How does a small helical protein grip a surface where greasy side chains lie close to charged ones? It has to cover the nonpolar atoms while giving a partner to each charge it takes out of water. This site on a bacterial NIPSNAP domain-containing protein poses that problem, with tryptophan and isoleucine alongside arginine, lysine and acidic residues.

Target sequence: MILEHRTYTFKPGTVDKWMKKYEADGLPVQKRHLNKFVGLYVSELGTLHTTVLMWAYDSLADREARRSAMYADPDWKKFISEVWALDAIQKQEVMIMNPASYSPPL

Starting design, an 83-residue minibinder: SRRLTLEAIEEAAAGSDELQEVAYELRSLRRAATERRGPGAGEVLVRQVLRRIGDEAAELLDADPREFKRRAEAAMREVLRRQ

Predicted structure:
């Protein structure tokens, strides 16, 4: 399996409202279309105002097909429009990774 | 076929990580300019970037988001260099 690692950097004071919005309106759409939810993590120390969201897929082809289906979902389009209205995220960074052979199974 | 606006980029970004990244950068530029120079300054700066990208690039939002991002980043660098 491959790992999608998404880092979001937030305007200070906005992480919690984005996390509530994602749980309510984003995550259900993603669970409907994507493969394996690995987790959403919030920085506690170090680089602050940051979340890491991770999903796993069987392959790059699997990821492409599933994300395309998600993009076509009107509920996803609605969620994204509402995310813009929050004005919370300042930066998005995406990295697709392969697990090392000694990593726990995804 | 459409005028290039931040709203058009945001609408198209629902289907593209590349366009989401561009929209976040433009919004950050708007925020920073407004904080530094007062109300309206962020909109002026974003308009300057969009004008430098050019309205004809609006077709790339659907057709080639990676190329749009490349042009948008070049336009942002150039506009900021002249600040």
């Amino acid at each position: 399996m491959i790992l999608e690692h998404r880092t979001y950097t937030f305007k200070p004071g906005t992480v919690d409202k984005w996390m509530k919005k994602y749980e309510a309106d984003g995550l259900p759409v993603q669970k409907r279309h994507l493969n394996k939810f690995v987790g959403l993590y919030v920085s506690e120390l170090g680089t602050l105002h940051t979340t890491v969201l991770m999903w796993a897929y069987d392959s790059l082809a699997d990821r492409e097909a599933r994300r395309s289906a998600m993009y076509a979902d009107p509920d996803w389009k609605k969620f994204i429009s509402e995310v813009w209205a929050l004005d919370a995220i300042q930066k998005q960074e995406v990295m697709i990774m392969n697990p090392a052979s000694y990593s726990p199974p995804l | 076929s459409r005028r290039l606006t931040l709203e058009a980029i945001e609408e198209a970004a629902a289907g593209s990580d590349e366009l989401q990244e561009v929209a976040y950068e433009l919004r950050s530029l708007r925020r920073a300019a407004t904080e530094r120079r007062g109300p309206g300054a962020g909109e002026v700066l974003v308009r300057q970037v969009l004008r430098r990208i050019g309205d004809e690039a609006a077709e790339l939002l659907d057709a080639d988001p990676r190329e749009f991002k490349r042009r948008a980043e070049a336009a942002m660098r150039e506009v900021l260099r002249r600040q």

The binder presents its first two helices to the site. Each candidate is built on the best design so far, called the reference, and compared with it. Substitutions are always in the binder. All structures and changes in binding here are computed, not measured.

## Candidate 1: R27G

Is binding better after R27G, or not?

Prediction: Not. It's far worse.

In the reference, R27 on binder helix 2 lies against target W84, hydrogen-bonds to its backbone and forms a salt bridge with target D87. Glycine has no side chain for any of this, which plausibly explains why no reliable complex emerges. The starting design remains the reference.

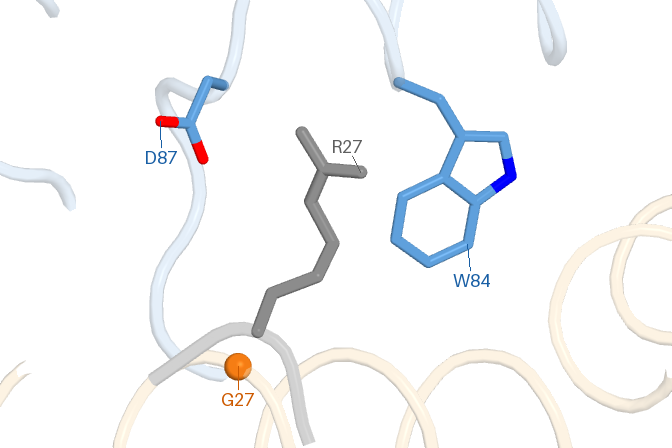
R27G beside target W84 and D87, with the old side chain gray, the new residue orange and the target's residues blue. Dashes in these pictures mark polar contacts in a single prediction; the text counts only contacts that most of the models share.

## Candidate 2: Y24L

What's Y24L likely to do to binding?

Prediction: Likely enhance it.

Y24, on binder helix 2, rests on target W84, I89, Q90 and Q92. Leucine trades Q92 for K91 and keeps the rest. Binder Q20 takes over from E21 in packing against target Q92, and binder S28 loses its hydrogen bond to the target's Q90 backbone. Perhaps a wholly nonpolar side chain suits this patch better than one bearing a hydroxyl. Y24L is carried forward.

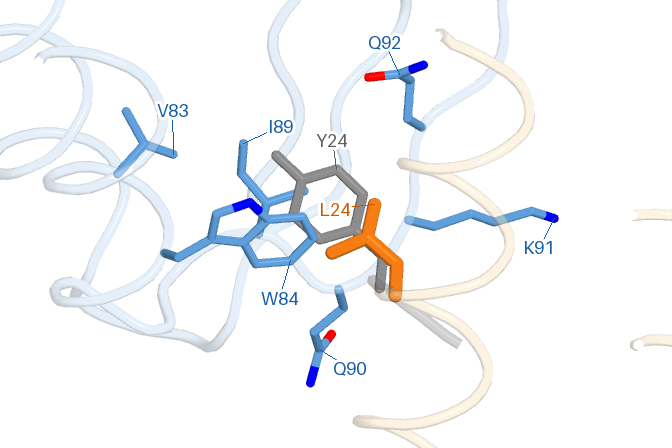
Y24L among target V83, W84, I89, Q90, K91 and Q92.

## Candidate 3: D17I/L24F/R27W

After D17I/L24F/R27W, does the binder attach better than before?

Prediction: No, it attaches far less well.

D17, on binder helix 2, normally forms salt bridges with target R6, R63 and R67 and hydrogen-bonds to Q92. Isoleucine can do neither, and tryptophan at 27 has no charge for target D87. The binder finds no convincing placement, and the effect of phenylalanine at 24 cannot be separated out.

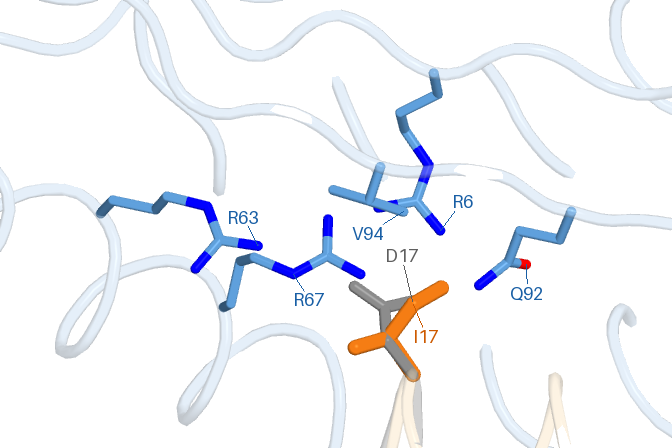
D17I laid onto the reference pose, near target R6, R63, R67 and Q92.

## Candidate 4: D17T/L24Q/R27P

In what direction, if any, would D17T/L24Q/R27P move binding?

Prediction: Steeply downward.

No dependable bound structure results. Threonine removes the charge facing the target's arginines, glutamine brings a polar amide to target W84 and I89, and proline gives up the D87 salt bridge while probably distorting binder helix 2. Any of these could contribute.

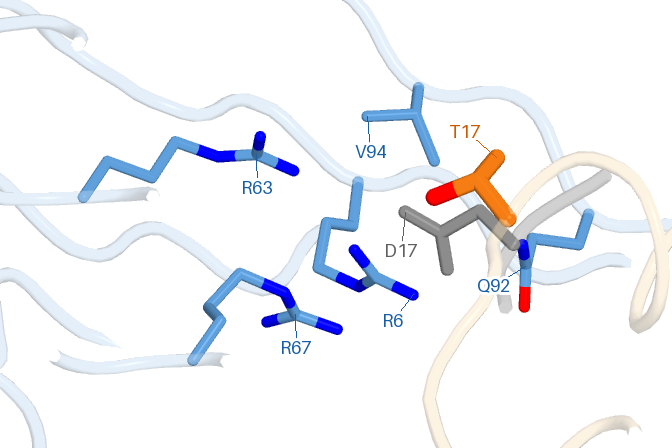
D17T superimposed on the reference pose, with target R6, R63, R67 and Q92.

## Candidate 5: E10Q

Does E10Q tend to improve or spoil binding?

Prediction: It tends to improve it.

At this position on binder helix 1, both residues lean on target W84 and make a backbone hydrogen bond with it, so the contacts do not explain the gain. A neutral amide may be cheaper than a carboxylate to shield from water beside an indole ring. E10Q joins Y24L in the reference.

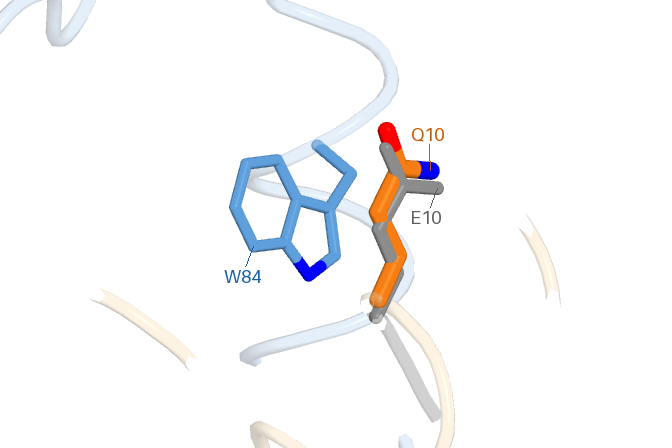
E10Q next to target W84.

## Candidate 6: A14S/Q20M/L24F

Is binding better after A14S/Q20M/L24F, or not?

Prediction: Better, yes.

Methionine at 20 gives up glutamine's contact with target Q92, hydrogen bond included, and lies across I80 and W84. Phenylalanine at 24 keeps leucine's current target partners, W84, I89, Q90, K91 and Q92, and adds V83. Serine at 14 keeps alanine's contacts, and binder S28 regains its bond to the target's Q90 backbone. Fuller nonpolar coverage is a reasonable explanation, though no single substitution can take the credit. All three enter the reference.

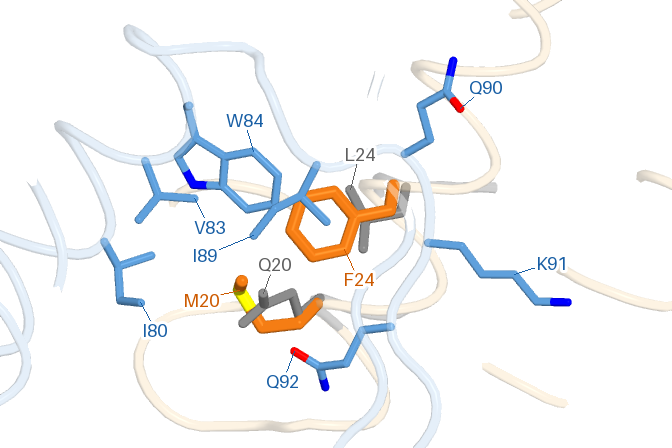
L24F and Q20M with target I80, V83, W84, I89, Q90, K91 and Q92.

## Candidate 7: G15L/D17S/E21Q

Would you say the binder attaches better after G15L/D17S/E21Q?

Prediction: No, it attaches much less well.

In the reference, binder G15 only grazes target Y71, and binder E21 again rests on target Q92. The candidate cannot be placed with confidence. Serine's lack of charge at the target's arginine cluster is a likely cause, but the other substitutions may share the blame.

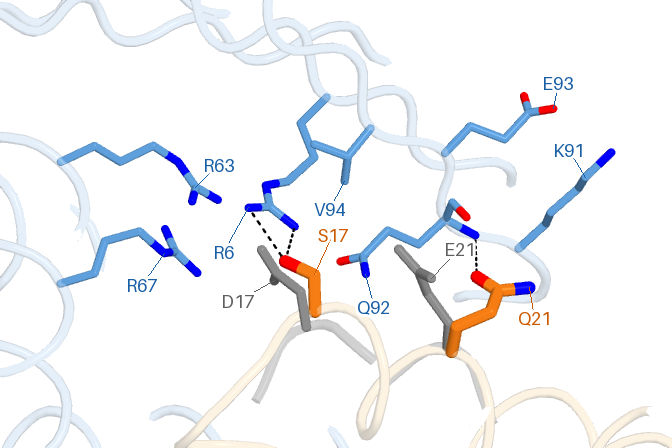
D17S and E21Q near target R6, R63, R67 and Q92.

## Candidate 8: R27F

Which way, if any, would R27F move binding?

Prediction: Downward.

Phenylalanine still covers target W84, but loses the hydrogen bond to its backbone and the salt bridge to D87. Binder Q10 also loses its bond to W84, while binder S14 and F24 slip off target K77 and V83, respectively. Packing alone apparently cannot replace arginine's charged tip, so R27 stays.

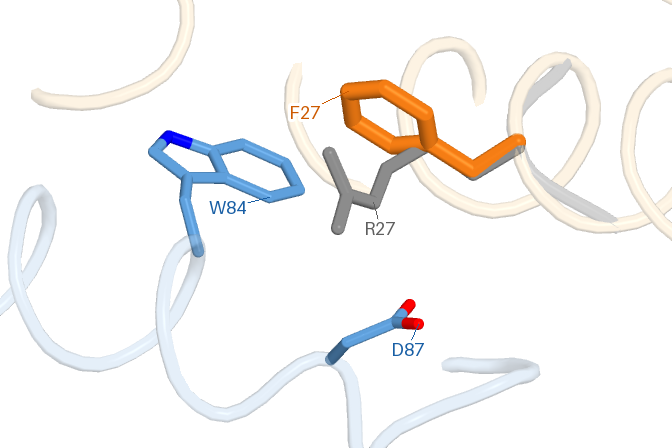
R27F beside target W84 and D87.

## Candidate 9: G15V/D17Q/R27M

Would G15V/D17Q/R27M move binding up, down or nowhere?

Prediction: Far down.

Valine adds bulk near target Y71, while glutamine and methionine remove the charges that pair with the target's arginines and D87. No trustworthy binding arrangement appears. Losing salt bridges at both places could account for that, although this combination cannot prove it.

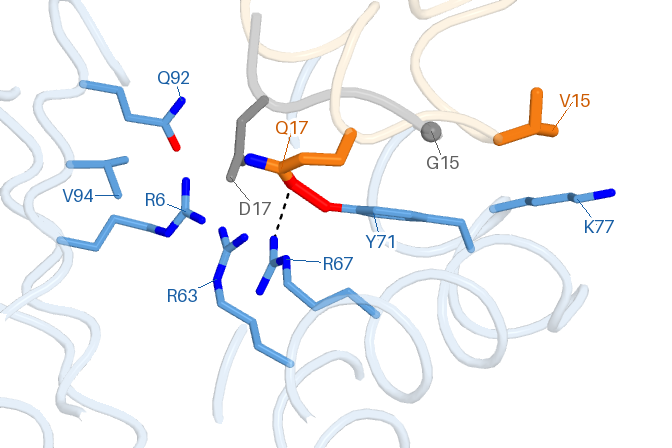
D17Q and G15V with target R6, R63, R67, Y71 and K77.

## Candidate 10: S14A/R37E/A63Q

Does S14A/R37E/A63Q tend to improve binding or spoil it?

Prediction: It seems to do neither.

Alanine at 14, like serine, sits against target K77 and I80 and makes a backbone hydrogen bond with W76, suggesting that the hydroxyl matters little. Binder positions 37, on helix 2, and 63, on helix 4, have no lasting contact with the target before or after. The reference is kept.

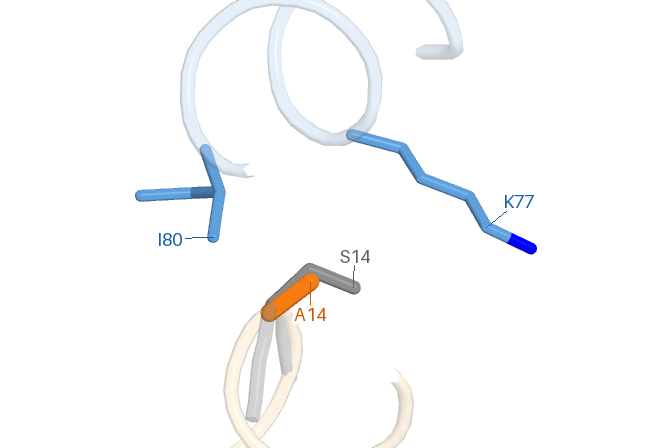
S14A against target K77 and I80.

## Candidate 11: D17E

Is binding better after D17E, or not?

Prediction: Not. It's much worse.

The charge is preserved and the side chain grows by just one methylene, yet no credible complex forms. Aspartate fits among target R6, R63, R67 and Q92, close to the like-charged E4. A longer reach may misplace the carboxylate in that network, implying that geometry matters as well as charge.

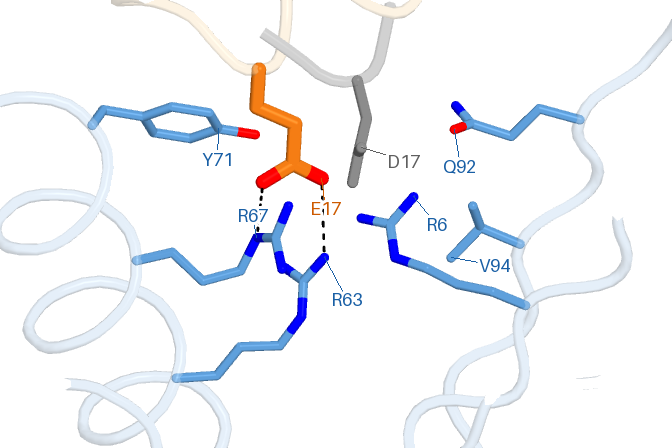
D17E amid target R6, R63, R67, Y71 and Q92.

## Candidate 12: S14F

What's S14F likely to do to binding?

Prediction: Likely diminish it greatly.

Phenylalanine retains serine's contacts with target W76, K77 and I80. The losses lie elsewhere: binder Q10 drops its hydrogen bond to target W84, and binder F24 leaves target Q90 and K91, although binder S28 now presses on Q90. The large ring may act as a wedge that shifts the binder.

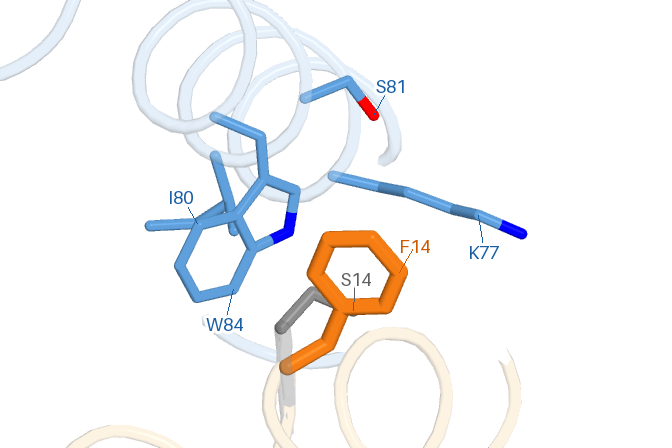
S14F with target K77, I80, S81 and W84.

## Candidate 13: S14V/G15Y/R27G

After S14V/G15Y/R27G, does the binder attach better?

Prediction: No, it attaches less well.

Valine keeps serine's contacts, and tyrosine settles against target Y71, which glycine hardly reaches. However, position 27 lets go of target W84 and D87, and binder F24 loses target Q90. Unlike the first candidate, this one holds a defined position without R27, but the added packing seems insufficient to cover the loss. None of these substitutions is kept.

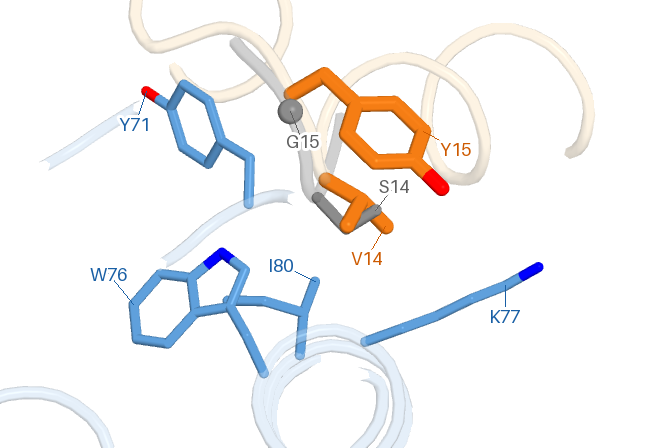
S14V and G15Y beside target Y71, W76, K77 and I80.

## Candidate 14: E11N

In what direction, if any, would E11N move binding?

Prediction: Downward.

E11, on binder helix 1, forms a salt bridge with target K77. Asparagine, shorter and neutral, makes no persistent contact. With no other contact changing, the missing charge pair is the simplest explanation.

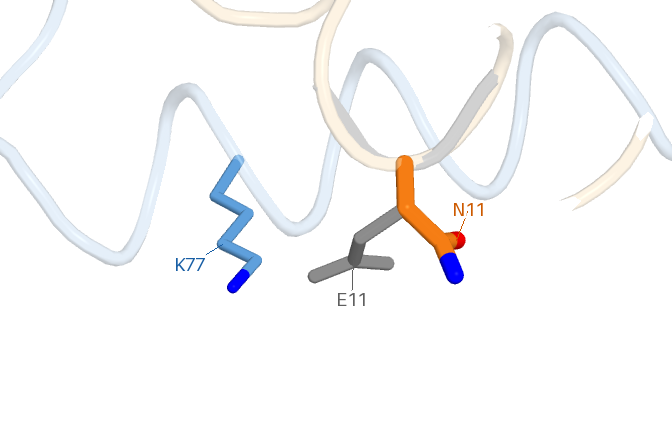
E11N near target K77.

## Candidate 15: E11Q/S14K/E21I

Does E11Q/S14K/E21I tend to improve or spoil binding?

Prediction: It tends to spoil it badly.

Glutamine removes the acidic partner of target K77, lysine puts a long, positive side chain beside that same residue, and isoleucine changes the surface meeting target Q92. The binder's placement becomes uncertain, so repulsion and crowding near K77 remain conjecture.

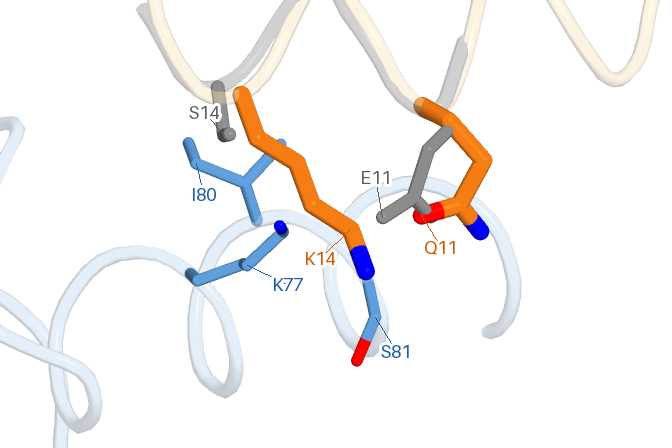
S14K and E11Q laid onto the reference pose, by target K77, I80 and S81.

## Candidate 16: A13K/E25K/R27A

Is binding better after A13K/E25K/R27A, or not?

Prediction: Not. It's far worse.

Binder A13 and E25 merely brush target W84 and Q90, respectively, and both become lysines. Alanine at 27 cannot reproduce arginine's hold on target W84 and D87. That loss probably contributes, but without a reliable bound structure the lysines' share is unknown.

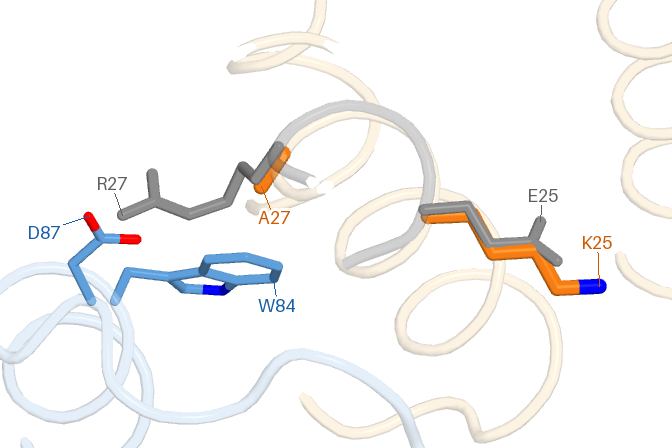
R27A and E25K with target W84 and D87.

## Candidate 17: S16D

What's S16D likely to do to binding?

Prediction: Likely diminish it sharply.

In the loop between binder helices 1 and 2, either residue only skims target Y71. Binder S14 loses target K77 and binder F24 loses target Q90, while binder M20 gains target Q92. These shifts hardly explain so large a drop; aspartate might alter the turn that positions D17.

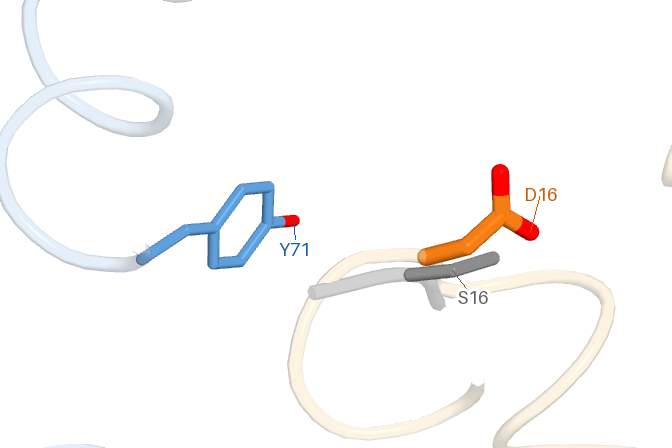
S16D near target Y71.

## Candidate 18: Q10S

Would you say the binder attaches better after Q10S?

Prediction: No, it attaches far less well.

Serine keeps glutamine's packing and backbone hydrogen bond with target W84, and binder A13 and M20 gain contact with target W84 and Q92, respectively. But binder R27 loses its bond to the W84 backbone, and binder F24 parts from target Q90 and K91. Glutamine's length may help seat the binder so that helix 2 engages fully. Q10 stays.

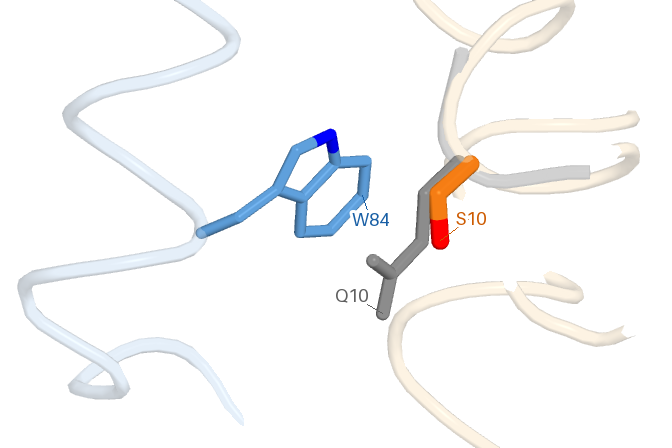
Q10S beside target W84.

## What this target wants

The best design is candidate 6, which carries E10Q/A14S/Q20M/Y24F relative to the start. It is predicted to bind far better than the starting design, with a confidently modelled interface.

Final sequence: SRRLTLEAIQEAASGSDELMEVAFELRSLRRAATERRGPGAGEVLVRQVLRRIGDEAAELLDADPREFKRRAEAAMREVLRRQ

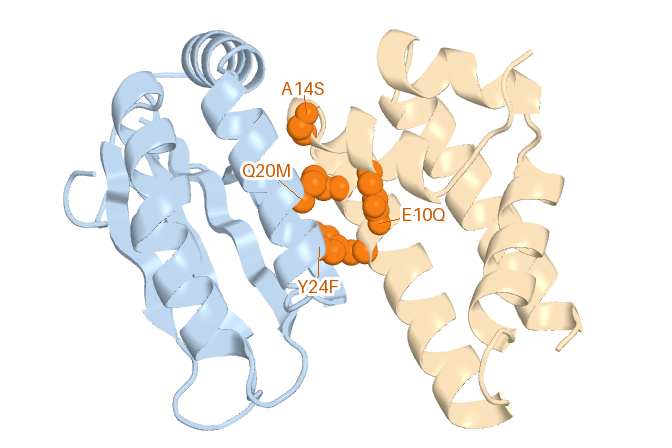
The whole final complex, with the target pale blue, the binder pale orange and side chains that differ from the start as orange spheres.

The predictions favor a largely nonpolar cover around target W84. At binder position 24, leucine outperforms tyrosine, and the best design combines phenylalanine there with methionine at 20, reaching target I80, V83 and I89 as well. At position 10, glutamine is preferred to both charged glutamate and short serine.

Around that cover, the predictions favor well-placed charges: aspartate at 17 for target R6, R63 and R67, arginine at 27 for target W84 and D87, and glutamate at 11 for target K77. Position 14 does best when small, as serine or alanine. The changes to avoid are a bulky ring at 14, aspartate at loop position 16, removal of the charges at 11 or 27, and replacement of D17, even by glutamate.